Engineer: A tyrosine lies on one of the target's strands, in a site that mixes isoleucines with charged side chains. The target is a YugN family protein, from Sporosarcina, and the binder is a nanobody, numbered sequentially along its chain.

Target: MDFINTGLEDISVTFPIAKEVAAKYDLVLAGQWDYERVTFDKKYTVAEGIYYLRVYAITPGGDIGSNDAVLEFITPQLGKHYYPHGVEYGEDEFYPPFVVNDCKKTIAAFVKDLQAVNLK

Starting nanobody: QVQLQESGGGLVQPGGSLRLSCAASGSVSSIFFNGWYRQPPGKQREWVATINRKGRTYYADSVKGRFAISRDNAKNTVYLQMNDLKPEDTAVYYCNAIQYENISWGQGTQVTVSS

Computed backbone of the complex, before any changes:
């Protein structure tokens, strides 16, 4: 499930600021990242299974390890985790309505806080 | 599933120009970033330019003012206009596309700047 028109793709902030603000909303760094890319995950453990809200960002030509790395965001996704195969984001997947609602609130609050420090 | 094909490479004299193209096919609607990278002979691949889905552009310091990245959404094609070419611009040029977790790469096109 994609969350479009959130305003997140219009945000540009440094990686340390993004990490600090994300932590307020339980968006934590995923275990896999590289030079130019990061993912922030919010995990939902509910009766229907395990779900992740994923917020993707890149730093064009940058280095995530730098305090000066500037992030550009991608459309966030909600997916269901299927061990051991990974996360499924398809439209035909069941997403509990209360999880979807919490994702929308989380993204809106994250974007609102980032607007105050937006470099664009 | 995005396939990328570069073209427009070749041999050019210093001070000359080339326009590289990167044609995308497949699941192109979820491309958020397109980039150009280059690998000089005997060196590591290095970033050249990036364009986001909103049309915002980013350049390596070594190419600012000489290179311009652009995109034609109707043709699903990204361009790199390279002006005032120098011998140090000699490399294999690769394009990429970033879709959520996935990065897709082209096969590369050779650019040689030599007198």
């Amino acid at each position: 499930m994609d969350f479009i028109n959130t305003g997140l793709e219009d945000i540009s902030v440094t990686f340390p600021i993004a990490k600090e603000v994300a932590a307020k909303y339980d968006l934590v760094l995923a275990g896999q990242w590289d030079y130019e890319r990061v993912t922030f995950d919010k995990k939902y453990t509910v009766a229907e299974g395990i779900y992740y809200l994923r917020v993707y960002a890149i730093t064009p030509g940058g280095d995530i390890g730098s305090n000066d790395a500037v992030l550009e965001f991608i459309t966030p996704q909600l997916g269901k985790h299927y061990y051991p195969h990974g996360v499924e984001y398809g439209e035909d997947e069941f997403y509990p309505p209360f999880v979807v609602n919490d994702c929308k609130k989380t993204i809106a609050a994250f974007v609102k806080d980032l607007q105050a420090v937006n470099l664009k | 599933q995005v396939q990328l094909q570069e073209s427009g490479g070749g041999l050019v004299q210093p001070g000359g120009s080339l326009r590289l193209s990167c044609a995308a096919s497949g699941s192109v609607s979820s491309i958020f970033f397109n980039g150009w990278y280059r690998q000089p002979p005997g060196k590591q691949r290095e970033w050249v330019a990036t364009i986001n889905r909103k049309g915002r552009t980013y350049y390596a310091d070594s190419v600012k003012g000489r290179f311009a990245i652009s995109r034609d959404n109707a043709k699903n094609t990204v361009y790199l206009q390279m002006n005032d070419l120098k011998p140090e611009d000699t490399a294999v040029y690769y394009c990429n596309a970033i879709q959520y977790e996935n990065i897709s790469w082209g096969q590369g096109t050779q650019v040689t700047v030599s007198s």

Analyst: Every structure and outcome here is a computed prediction, untested by experiment. Each round is compared with the parent, the best design so far.

Engineer: What does F32V do in CDR1?

Analyst: It is predicted to diminish binding sharply. The parent's Phe32 rests against target Glu9, Ile74 and Thr75, while the variant has no reliable pose. Valine may be too short to span that patch.

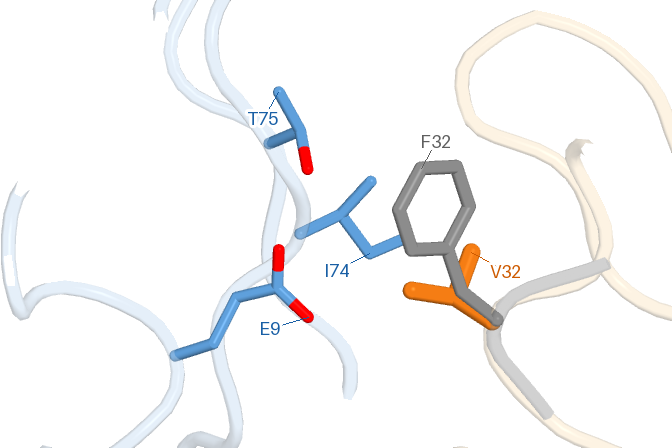
F32V laid onto the parent's pose near target Glu9, Ile74 and Thr75, with the old side chain gray, the new one orange and target residues blue. Only one of the repeated predictions is pictured each time, with dashes for its possible hydrogen bonds; the text counts only contacts that most of the models share.

Engineer: And F32W, with R56D in CDR2?

Analyst: The calculation strongly disfavors the pair. Binder Arg56 lies against target Lys120, so aspartate would remove a like-charge pairing, while tryptophan enlarges the ring at 32. With no dependable pose, neither substitution can be singled out.

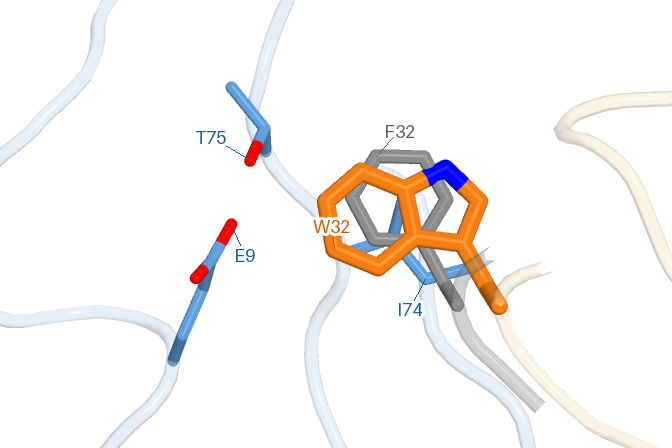
F32W beside target Glu9, Ile74 and Thr75.

Engineer: How about F33Y in CDR1 with E101P in CDR3?

Analyst: These are also heavily disfavored, and the pose is uncertain. The parent's Phe33 covers target Ile58, Glu72 and Ile74, and its Glu101 backbone hydrogen-bonds to target Arg37. A buried hydroxyl or proline's constrained backbone could each be responsible.

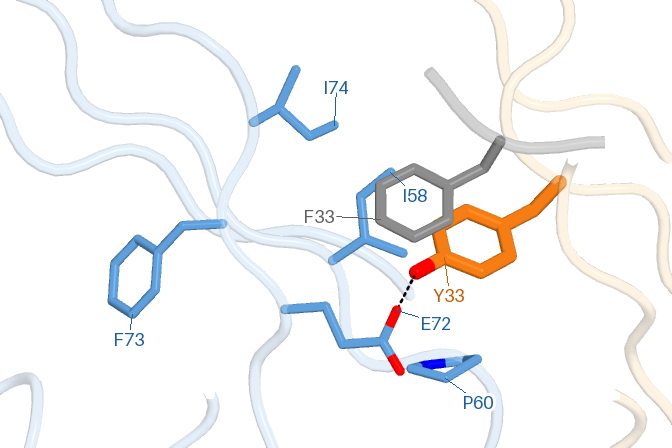
F33Y among target Ile58, Pro60, Glu72, Phe73 and Ile74.

Engineer: What about K54N in CDR2?

Analyst: Predicted binding is essentially unchanged, and the parent stays. Binder Lys54 forms a salt bridge with target Asp10, whereas asparagine finds no lasting partner. That bridge seems to contribute little, perhaps because water competes for it.

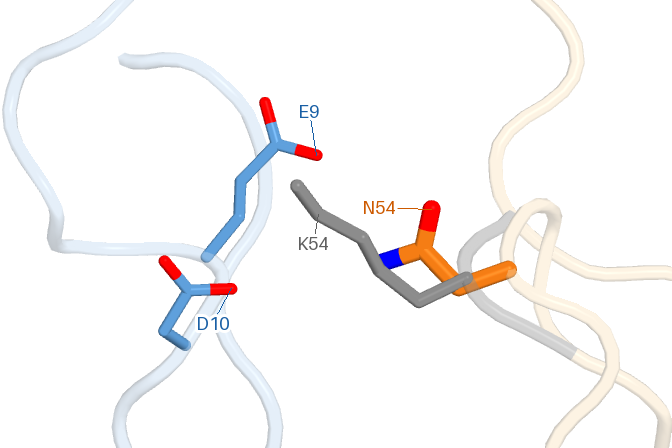
K54N near target Glu9 and Asp10.

Engineer: And I98T in CDR3?

Analyst: It is predicted to diminish binding. Binder Ile98 packs against target Ile58, but the smaller, polar threonine only grazes target Ile74. Losing that hydrophobic pairing is the likely cost.

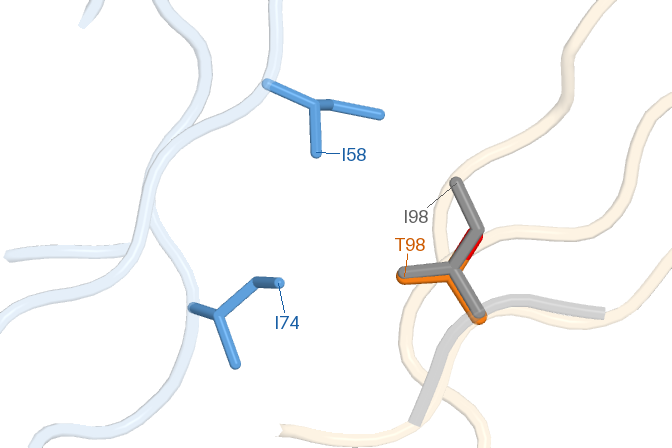
I98T near target Ile58 and Ile74.

Engineer: Take Y100F and E101A together, both in CDR3.

Analyst: The calculation favors them, and this becomes the parent. Binder Phe100 gives up tyrosine's hydrogen bond to target Asp2 but packs against it, still touching target Tyr56, Ile74, Thr75 and Gln77. Binder Ala101 loses glutamate's salt bridge to target Arg54 and hydrogen bond to target Tyr89, yet keeps its backbone bond to target Arg37 and its contact with target Tyr56. Those polar links may not repay the cost of shedding water, though the credit belongs to the pair.

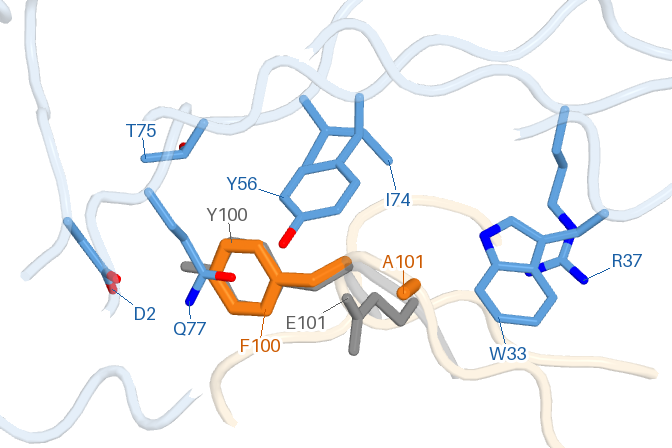
Y100F and E101A with target Asp2, Trp33, Arg37, Tyr56, Ile74, Thr75 and Gln77.

Engineer: What happens with F100L?

Analyst: It is predicted to diminish binding greatly, and no trustworthy pose emerges. Leucine is hydrophobic too, so the patch around target Tyr56 probably needs the breadth of a flat ring.

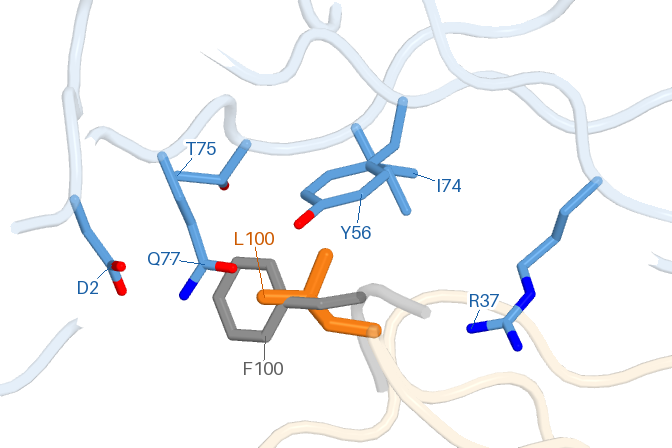
F100L near target Asp2, Arg37, Tyr56, Ile74, Thr75 and Gln77.

Engineer: And T50R in CDR2, with F100Y?

Analyst: The combination is disfavored. Binder Thr50 touches target Pro60; arginine adds a salt bridge to target Glu36, packing on target Ile58 and hydrogen bonds to the target backbone. Binder Tyr100 bonds to target Asp2 again. However, binder Phe33 loses target Glu72, binder Trp47 loses target Pro60, and binder Arg53 loses its bridge to target Glu9. The new contacts may displace better ones, but neither substitution is isolated.

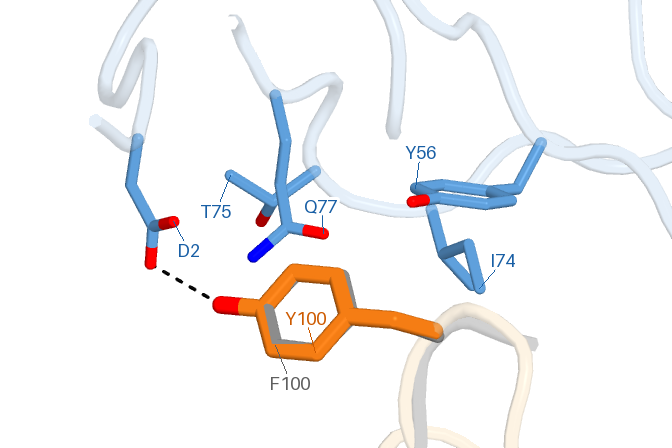
F100Y with target Asp2, Tyr56, Ile74, Thr75 and Gln77.

Engineer: What does F33K do?

Analyst: The calculation disfavors it severely and cannot place the binder with confidence. Although target Glu72 offers an opposite charge, lysine probably replaces the ring poorly over target Ile58 and Ile74.

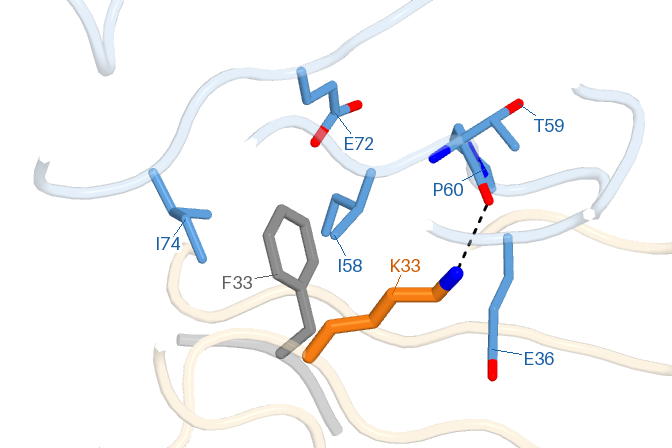
F33K near target Glu36, Ile58, Thr59, Pro60, Glu72 and Ile74.

Engineer: How does I103L fare in CDR3?

Analyst: It is predicted to boost binding and is carried forward. Both side chains lie against target Arg37, and binder Phe100 loses its contact with target Ile74, so the contacts don't explain the gain. Leucine's branching may simply fit the arginine better.

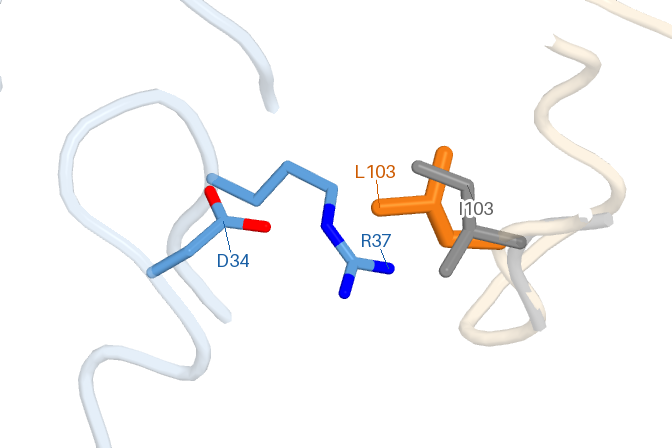
I103L beside target Asp34 and Arg37.

Engineer: And A101V?

Analyst: That substitution is disfavored. Valine keeps the backbone bond to target Arg37 but trades alanine's contact with target Tyr56 for one with target Trp33, while binder Phe100 regains target Ile74. The branched side chain may shift the loop unhelpfully.

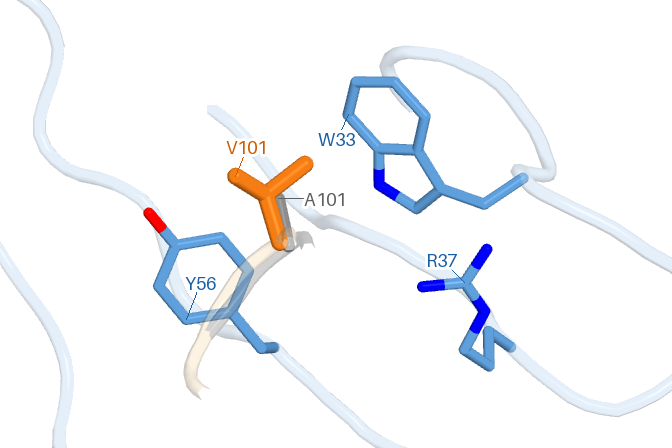
A101V with target Trp33, Arg37 and Tyr56.

Engineer: What about F33E?

Analyst: It is predicted to diminish binding drastically, leaving no credible pose. In the parent's arrangement, glutamate would put a charge against target Ile58 and Ile74 and beside target Glu72, likely combining burial with repulsion.

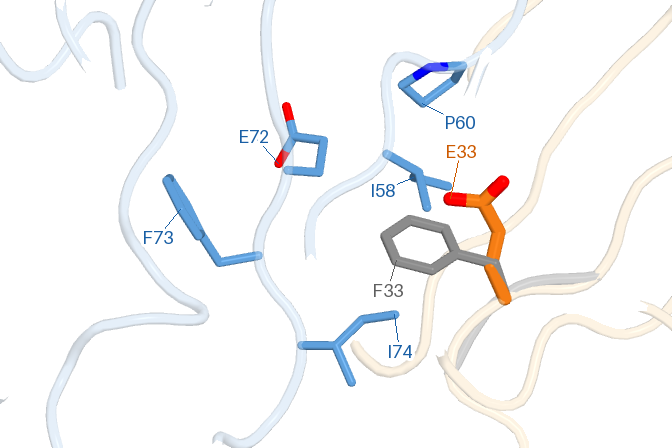
F33E laid onto the parent's pose near target Ile58, Pro60, Glu72, Phe73 and Ile74.

Engineer: Consider Y58W in CDR2.

Analyst: The calculation favors it, giving a new parent. Tryptophan keeps the packing on target Pro60 and Glu72 without tyrosine's hydrogen bond to that glutamate, and binder Arg56 gains a hydrogen bond to target Ser12. The broader ring plausibly covers the proline better.

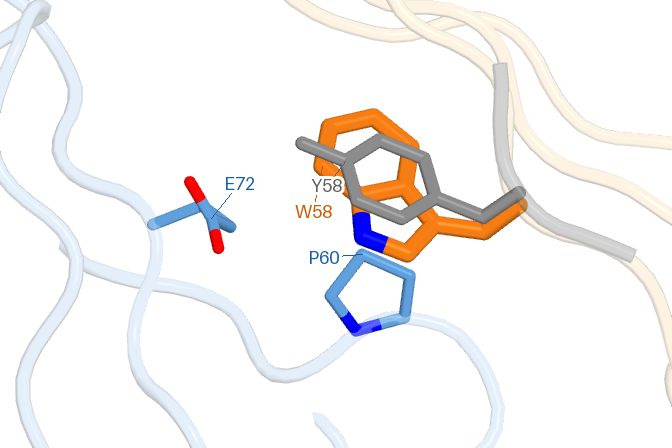
Y58W against target Pro60 and Glu72.

Engineer: And F33Y on its own?

Analyst: It is predicted to diminish binding. Tyrosine touches target Ile58, Glu72 and Ile74 just as phenylalanine does, so its hydroxyl may be buried without a partner. The setback is milder than with E101P, hinting that proline added harm, although the parent differs.

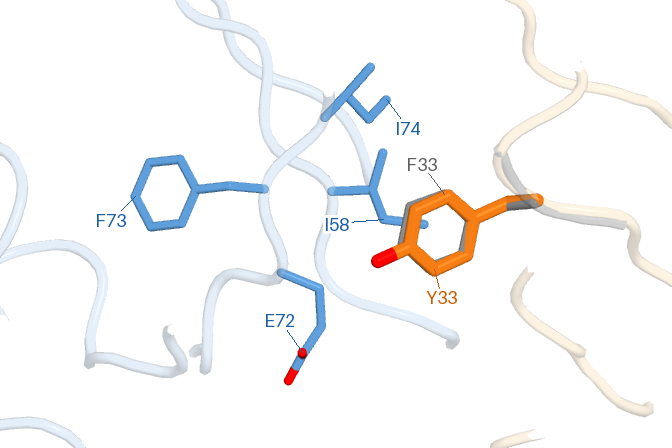
F33Y with target Ile58, Glu72, Phe73 and Ile74.

Engineer: What if W58Y and F100Y come together?

Analyst: The pair is disfavored, despite restoring hydrogen bonds from binder Tyr58 to target Glu72 and from binder Tyr100 to target Asp2. Their packing partners are unchanged. This agrees with the earlier preference for tryptophan at 58, but leaves the separate effect at 100 unresolved.

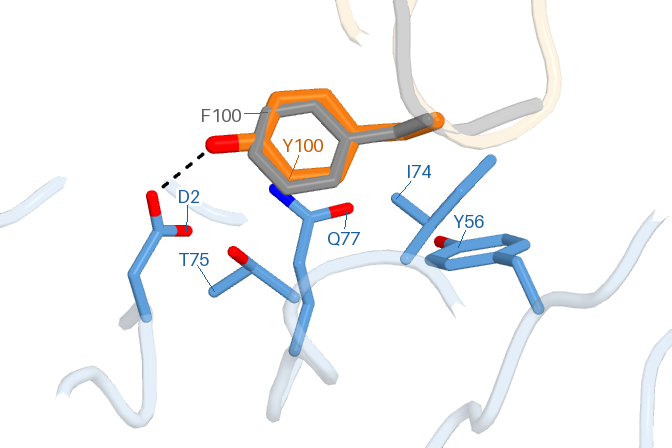
F100Y beside target Asp2, Tyr56, Ile74, Thr75 and Gln77.

Engineer: How about L103Y?

Analyst: This substitution is predicted to diminish binding. Tyrosine still lies against target Arg37, but binder Ile98 loses its contact with that arginine, even as binder Phe100 regains target Ile74. The larger ring may disturb the local packing.

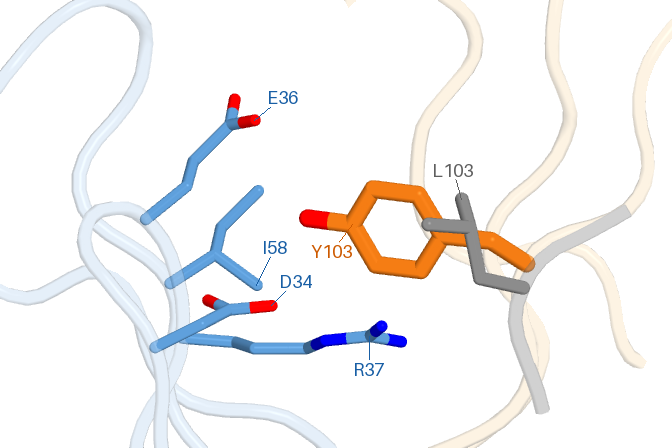
L103Y near target Asp34, Glu36, Arg37 and Ile58.

Engineer: And F100P?

Analyst: The calculation disfavors it strongly. Proline touches target Tyr56, Ile74 and Gln77 but no longer reaches target Asp2 or Thr75. Binder Ala101 loses both target Arg37 and Tyr56, and binder Arg53 loses its hydrogen bond to target Thr75. Proline probably reshapes the loop as well as removing the aromatic surface.

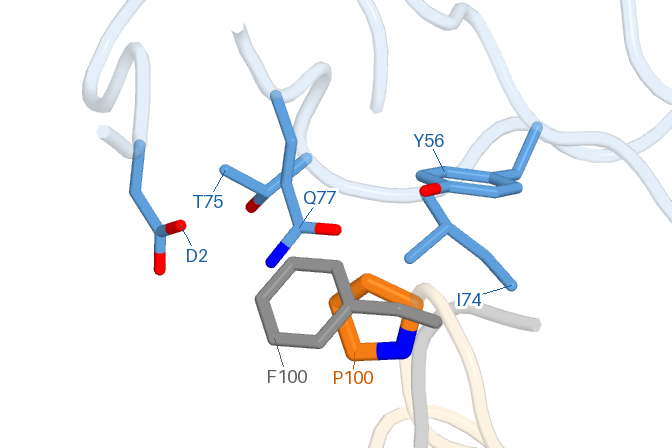
F100P with target Asp2, Tyr56, Ile74, Thr75 and Gln77.

Engineer: Which design comes out best overall?

Analyst: The one carrying Y58W, Y100F, E101A and I103L. It is predicted to bind far better than the start, with a confidently modelled interface.

Its sequence: QVQLQESGGGLVQPGGSLRLSCAASGSVSSIFFNGWYRQPPGKQREWVATINRKGRTWYADSVKGRFAISRDNAKNTVYLQMNDLKPEDTAVYYCNAIQFANLSWGQGTQVTVSS

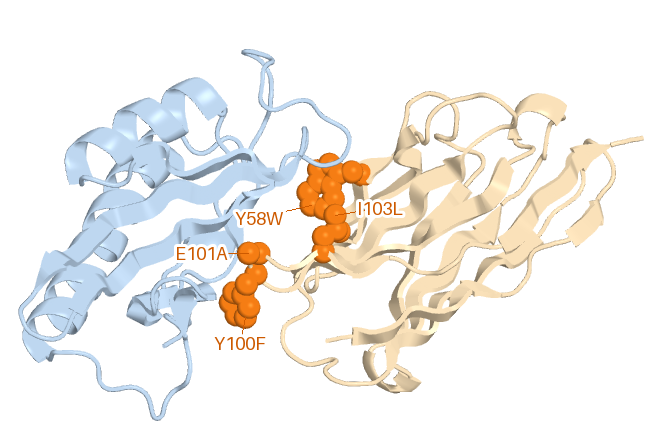
The whole final complex, with the target pale blue, the binder pale orange and side chains that differ from the start as orange spheres.

Engineer: So what does this target want from a binder?

Analyst: The predictions favor aromatic rings at the core: binder Phe32 and Phe33 around target Ile74, binder Phe100 against target Tyr56, and binder Trp58 over target Pro60, which framework Trp47 also touches. In the binder's CDR3, they favor hydrophobic Ile98 against target Ile58, small Ala101 with its backbone bonded to target Arg37, and Leu103 along that arginine.

Polar contacts surround this core, with binder Arg53 bridging to target Glu9 and binder Arg56 to target Glu72, though the bridge from binder Lys54 appears dispensable. On the binder, the predictions argue against valine at 32, a charge or hydroxyl at 33, threonine at 98, leucine or proline at 100, and extra bulk at 101 or 103. Here they tend to reward well-fitted nonpolar surface over added hydrogen bonds.